Designing a minibinder against an exposed strand of RidA

The site on this target poses two chemical problems at once. An exposed strand offers backbone amides and carbonyls, which need hydrogen-bond partners in the right register. Beside it, a helix and a proline-rich loop present a largely nonpolar surface, where a binder has to fit closely enough to displace water without crowding anything.

The target is the enamine deaminase RidA from the Nitrospinae/Tectomicrobia group: MFCRAINGKPIYSSVTVVKATDHARVILAGQVSARPDGELVGKGDMTVQIRQVCESIRAGLDHVGATFRDVVRTVTYTVDVPEYFRCQGVRLEYFAAPLPPSTLLGVSRLADPDFLVEIEAEAVIPLERLRNA

The starting design is a 72-residue minibinder: QHRRTRRYRFDLRRGDIELTGDVEVIIDDEHVDLTIDILHNGRPTVQKYRMPRRDADIVPEIIDTVLEMNLR

Computed backbone of the complex, before any changes:
Amino acid sequence: MFCRAINGKPIYSSVTVVKATDHARVILAGQVSARPDGELVGKGDMTVQIRQVCESIRAGLDHVGATFRDVVRTVTYTVDVPEYFRCQGVRLEYFAAPLPPSTLLGVSRLADPDFLVEIEAEAVIPLERLRNA
Amino acid sequence: QHRRTRRYRFDLRRGDIELTGDVEVIIDDEHVDLTIDILHNGRPTVQKYRMPRRDADIVPEIIDTVLEMNLR
Repeated sequence: MFCRAINGKPIYSSVTVVKATDHARVILAGQVSARPDGELVGKGDMTVQIRQVCESIRAGLDHVGATFRDVVRTVTYTVDVPEYFRCQGVRLEYFAAPLPPSTLLGVSRLADPDFLVEIEAEAVIPLERLRNA
Repeated sequence: QHRRTRRYRFDLRRGDIELTGDVEVIIDDEHVDLTIDILHNGRPTVQKYRMPRRDADIVPEIIDTVLEMNLR
């Protein structure tokens, strides 16, 4: 969860916390539709992939004491903009208005051709709420 | 190269939510760039989209859906 592994070797951190004087920035790496062991979830299914991505974001936020209400920015990358759009309502299971600033980019491909969507997020919380960092 | 820009405002209310702001659509030979600047009860947010030009037909639907998601 907090490190992405390939062939059993960690290659990057999924969550990084940057502490300032009175707050912390919680920076999540882009999440794809994979379980912590790297197994793809929801092949060919945009709705399932968005949900799995959001569940991975939830886990990273929860670990450091943040929630979706603390998210101040998201960036979404998709290989199929119309299909993402048809399915994006699943985000409302996680985010509520007022929604954070967000950018969506249609891209040619993600790291694995079976990944349809990737979402990165940043949150800001007071230092007193920070955990596991 | 031809580049077209369209801008318009919105002012929507539902219950205790007031949603105001601007939409900007920029279309060129390769891409559509859509920016929706939103004040949600005075609090600013922004939703941005960049997609291939061939997907331009979905822009009105995106605008409607984004505004609806912010009215919940």

All structures here are computed, and every effect described is a prediction rather than a measurement.

In the starting model, the binder's fourth strand pairs with the target strand running from S102 to G106. The binder's helix lies against target V81, P82, F85, Q88 and L92, and several binder side chains gather around the target loop from A97 to P101. Each candidate makes one substitution in the running best, which at first is the starting design.

1. The substitution M51->F falls on the binder's fourth strand, where methionine rests against target V81. With this change, the binder is predicted to hold the target more tightly. Phenylalanine meets the same valine, so the gain probably comes from fit: a flat, rigid ring may fill this nonpolar space better than a flexible chain. This candidate becomes the running best.

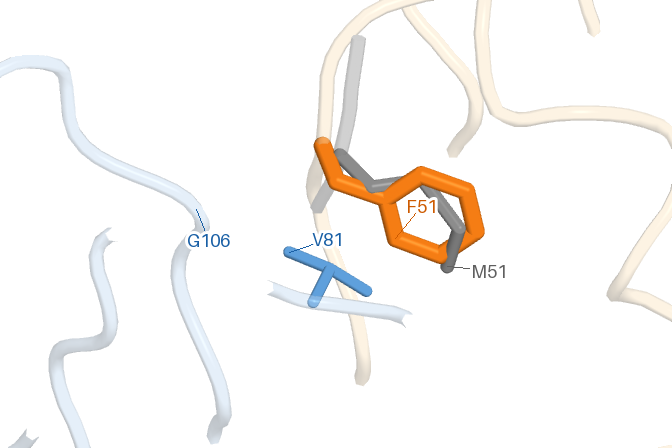
M51->F beside target V81 and G106, with the old side chain in gray, the new one in orange and the target's residues in blue. Each close-up shows one of several predicted models, with close polar atoms joined by dashes; the discussion ignores those that don't recur across predictions.

2. R72->Q changes the binder's C-terminal residue, which leans on target L92. Set against the running best, the variant is an equivalent binder in the prediction. Glutamine only grazes L92, suggesting that neither arginine's charge nor its reach adds much here. R72 stays.

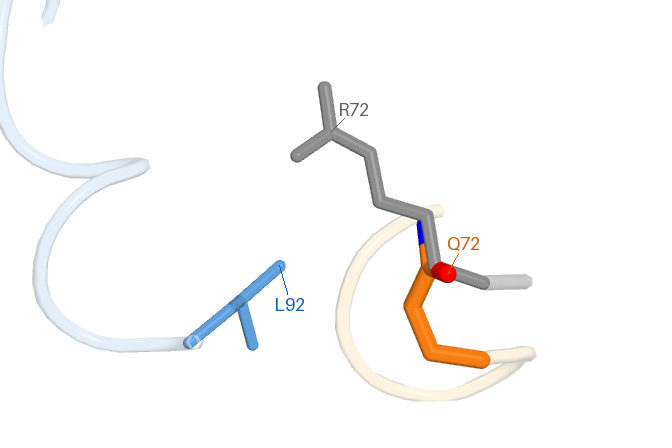
R72->Q, shown with target L92.

3. Next is Q47->R, on the pairing strand, where the binder's glutamine donates a hydrogen bond to the backbone of target P100. Predicted binding is diminished. Arginine lies against target S102 without making that bond, and binder R72 loses touch with target L92. A long, charged side chain may be hard to accommodate beside this loop, so Q47 is retained.

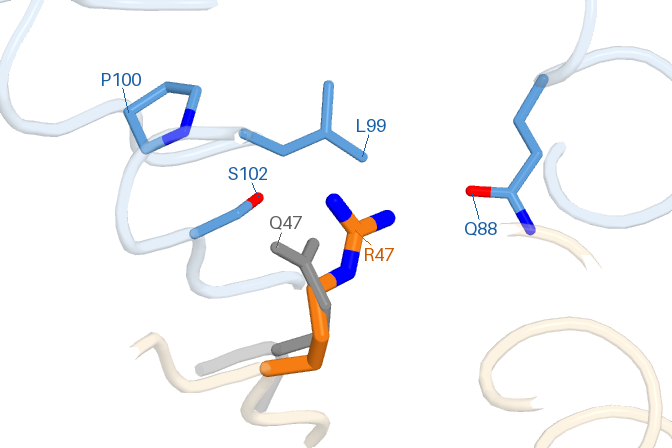
Q47->R among target Q88, L99, P100 and S102.

4. R72->I puts a branched hydrocarbon in place of the binder arginine that contacts target L92. The binder is expected to bind about as tightly as the running best. Isoleucine just brushes target L92 and A97, probably burying too little surface to matter, and the substitution is not kept.

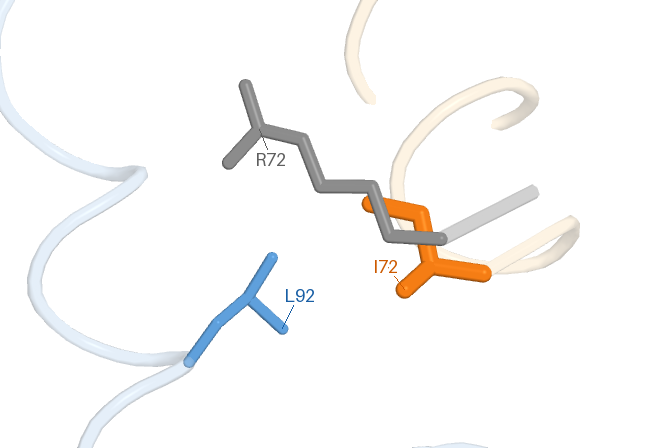
R72->I next to target L92.

5. K48->R alters a binder residue whose backbone hydrogen-bonds to target S102 and L104 and whose side chain lies over T103. The variant is modelled as an equivalent binder. Arginine preserves all of these contacts, as one might expect when the bonds belong to the main chain and both side chains are long and positive. K48 remains.

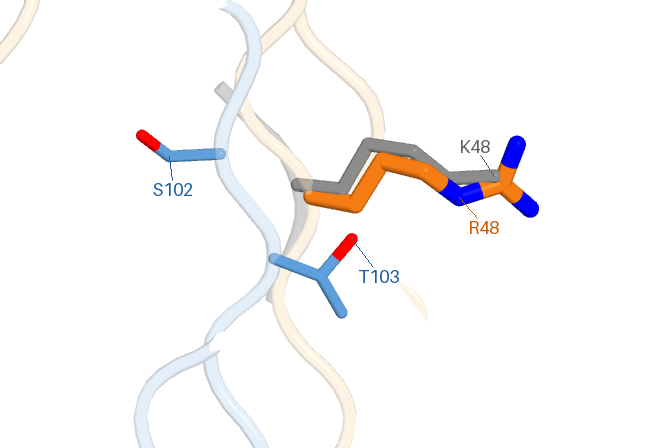
K48->R alongside target S102 and T103.

6. With R72->M, the binder arginine against target L92 gives way to a flexible, uncharged chain. Computed binding is essentially unaffected. Methionine maintains the L92 contact, yet does no better than the glutamine and isoleucine that hardly reach it. The chain end appears to contribute little, and arginine is left in place.

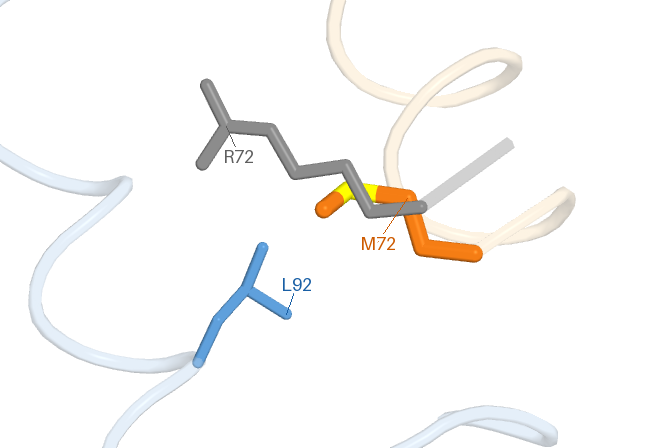
R72->M with target L92.

7. Q47->I removes the binder amide that hydrogen-bonds to the backbone of target P100. After this substitution, the binder is predicted to bind about as tightly as before. Isoleucine settles against target S102, and the surroundings shift: binder Y49 gains target F85 and T103, while binder K48 loses T103 and binder E61 and T65 lose F85. The P100 bond is evidently dispensable in the model, so its loss alone is unlikely to explain the arginine result. Isoleucine's preference for strands and the new contacts may compensate. The running best keeps Q47.

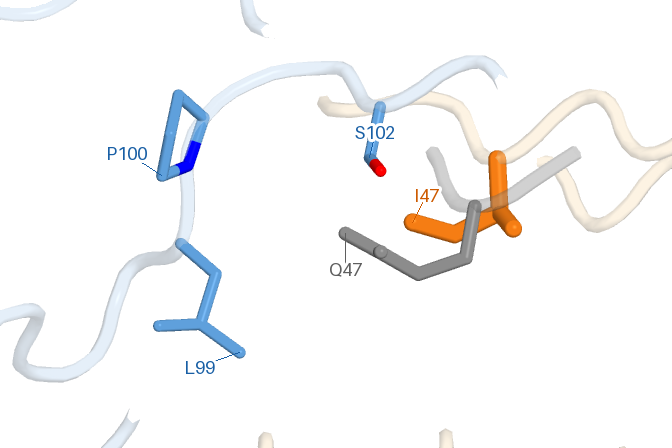
Q47->I near target L99, P100 and S102.

8. F51->W enlarges the binder ring that sits against target V81. Compared with the running best, this variant is a weaker binder in the prediction. The model cannot place it on the target with confidence, so there are no reliable new contacts to read. The double ring may be too bulky for a space that suits phenylalanine, and F51 stays.

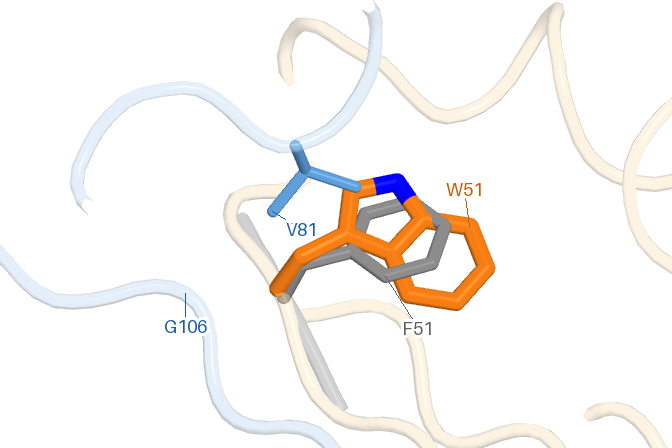
F51->W with target V81 and G106.

9. Here the substitution is V46->S. The binder's valine touches target P101 and shares a backbone hydrogen bond with S102. Predicted binding is about the same. Serine gives up the proline contact but preserves the backbone bond, which suggests that the main chain does the useful work at this position. V46 is retained.

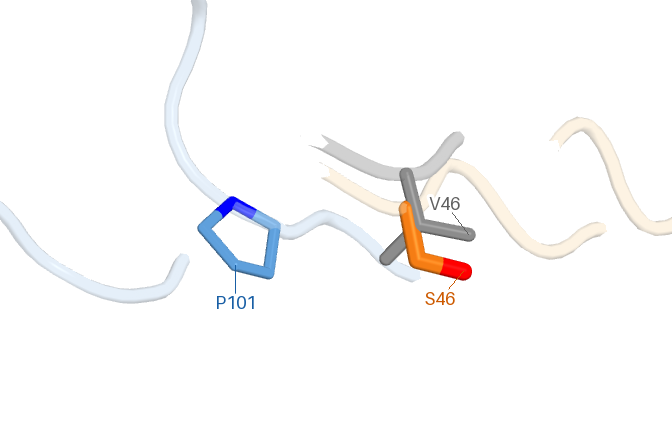
V46->S beside target P101.

10. E61->Q neutralizes a glutamate on the binder's helix that lies against target F85. The resulting binder is expected to hold the target about as tightly as the running best. Glutamine makes no consistent contact with the target, so the original contact with F85 is probably peripheral. The substitution is set aside.

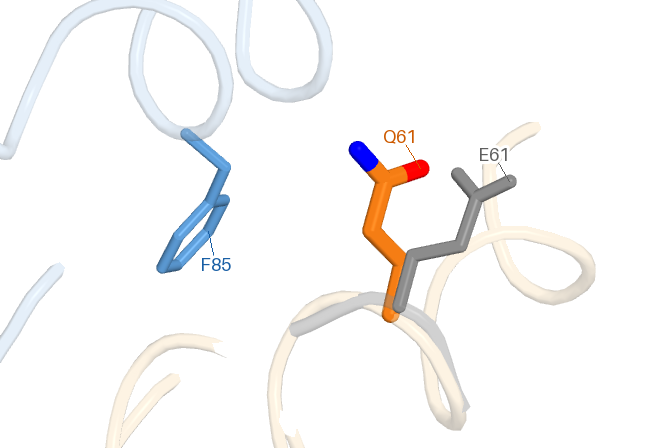
E61->Q, shown with target F85.

11. F51->S swaps the binder's aromatic contact with target V81 for a small hydroxyl-bearing side chain. The variant is predicted to be a weaker binder than the running best. As with tryptophan, no trustworthy bound arrangement emerges. Serine presumably leaves V81 uncovered, and the four residues seen here together suggest a need for a nonpolar side chain of the right size and shape. F51 stays.

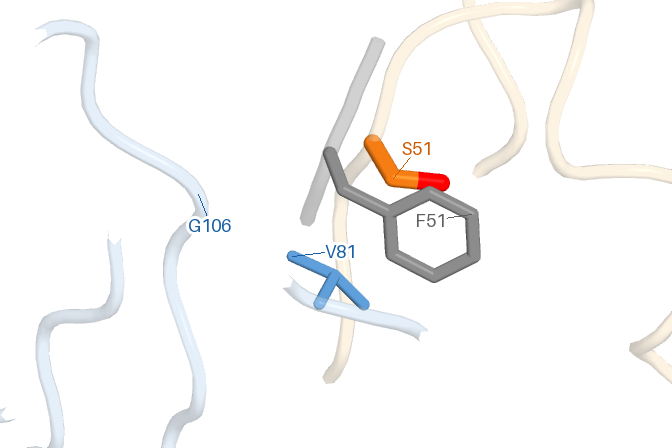
F51->S near target V81 and G106.

12. Now consider E61->M, which replaces the binder glutamate against target F85 with a nonpolar chain. Modelled binding is essentially unchanged. Methionine touches F85 and binder Y49 joins it there, but binder T65 loses the ring. Although methionine is generally a good partner for aromatics, the contacts seem to be redistributed with no net benefit. E61 remains.

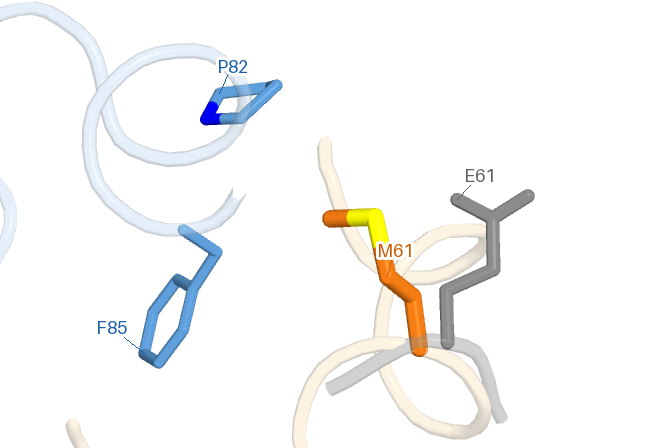
E61->M with target P82 and F85.

13. R50->Q changes a binder residue that lies across target L105 and makes backbone hydrogen bonds to L104 and G106. With glutamine, the binder is predicted to bind as tightly as the running best. Both the backbone pairing and the L105 contact survive, implying that the positive charge is not needed. R50 is carried on unchanged.

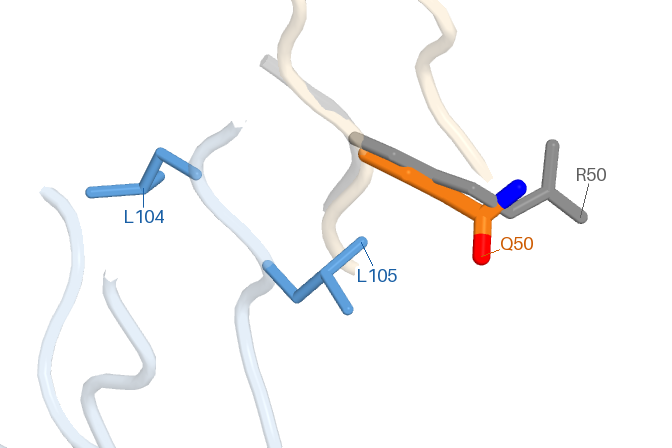
R50->Q alongside target L104 and L105.

14. R43->K exchanges one positive side chain for another where the binder's fourth strand rests on target P98. The variant comes out as an equivalent binder in the calculation. Lysine makes only glancing contact with the proline, so arginine's fuller contact seems to be worth little. R43 stays.

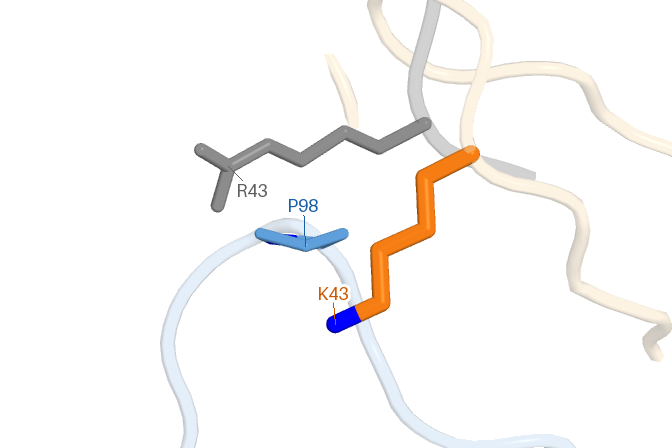
R43->K beside target P98.

15. Here M69->L is examined, near the end of the binder's helix, where methionine contacts target L92 and L99 in the running best. Predicted binding is about level. Leucine holds on to L92 but no longer reaches L99, and binder R72 comes away from L92. The contacts alone do not explain why these losses cost so little. M69 is retained.

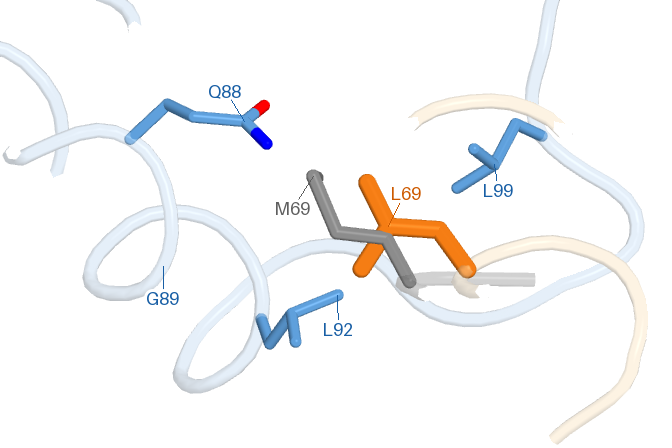
M69->L among target Q88, G89, L92 and L99.

16. N70->Q adds a methylene to a binder helix residue that, in the running best, only skims target A97 and L99. The lengthened residue is predicted to make the binder bind more tightly. Glutamine lies against L99 and hydrogen-bonds to its backbone. The extra reach probably brings the amide within bonding distance while laying more carbon against the leucine. This candidate, carrying F51 and Q70, becomes the running best.

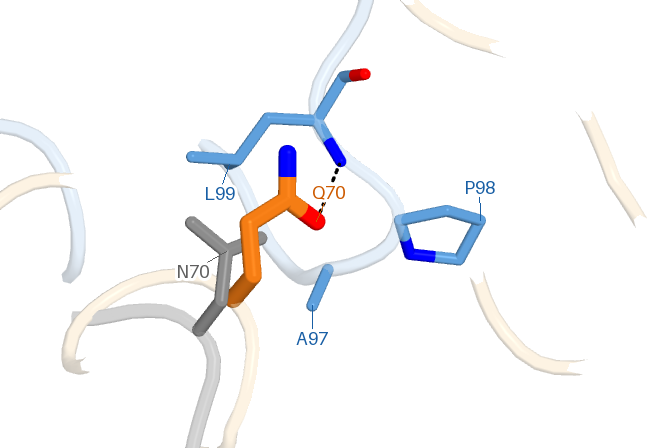
N70->Q with target A97, P98 and L99.

17. H40->Y falls on the binder's third strand, where histidine contacts target P98. Set against the running best, the variant is predicted to be a much stronger binder. Tyrosine covers both target A97 and P98. Aromatic rings stack well against proline, and tyrosine's larger, less polar ring plausibly makes a better lid for this loop. Histidine also reaches A97 in the starting model, so the quality of the fit may matter more than the added neighbor. Y40 is kept.

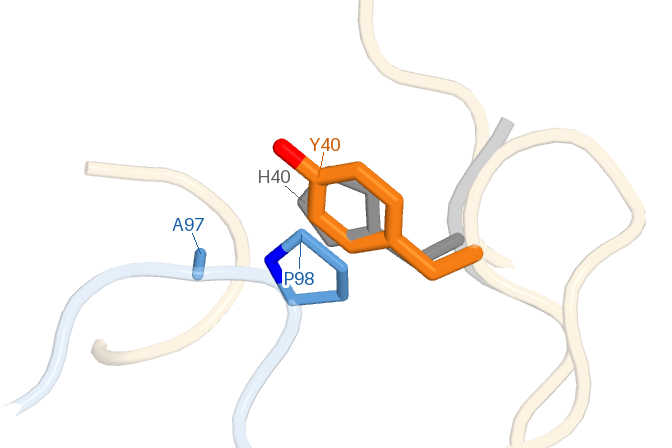
H40->Y beside target A97 and P98.

The best design overall combines M51->F, N70->Q and H40->Y. It is predicted to bind far more strongly than the starting design, and its interface is modelled with confidence.

Its sequence is: QHRRTRRYRFDLRRGDIELTGDVEVIIDDEHVDLTIDILYNGRPTVQKYRFPRRDADIVPEIIDTVLEMQLR

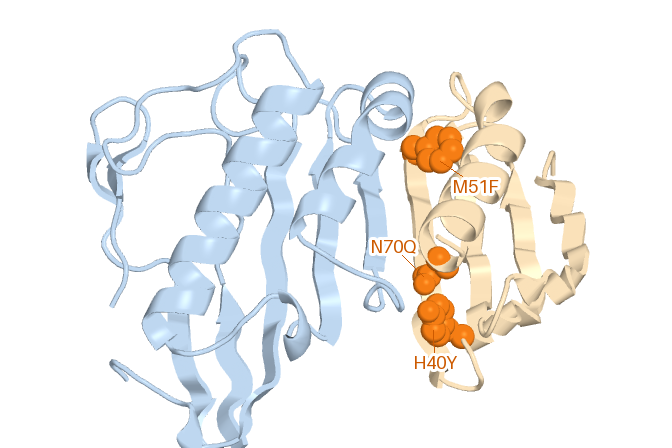
The whole final complex, with the target in pale blue, the binder in pale orange and the side chains that differ from the start as orange spheres.

What does this target want from a binder? The predictions favor a paired strand with well-fitted side chains toward either end. In the final model, the backbones of binder V46, K48 and R50 bond to target S102, L104 and G106, and the side chains at those positions each tolerate the substitution tried. Binder T45 and Q47 add hydrogen bonds to the target loop's backbone. Binder Y49, I58 and I62 supply nonpolar cover for target L104, F85, V81 and P82, though these positions are not varied here.

The clearest preferences lie at three binder positions. At 40, the predictions favor tyrosine's broad aromatic face over target A97 and P98. At 51, they favor phenylalanine against target V81. At 70, they favor an amide long enough to reach the backbone of target L99. The substitutions tried at binder positions 43, 61, 69 and 72 make little predicted difference, even when they add nonpolar character. The things to avoid, according to the predictions, are a side chain as bulky as tryptophan or as small and polar as serine at 51, and arginine at 47.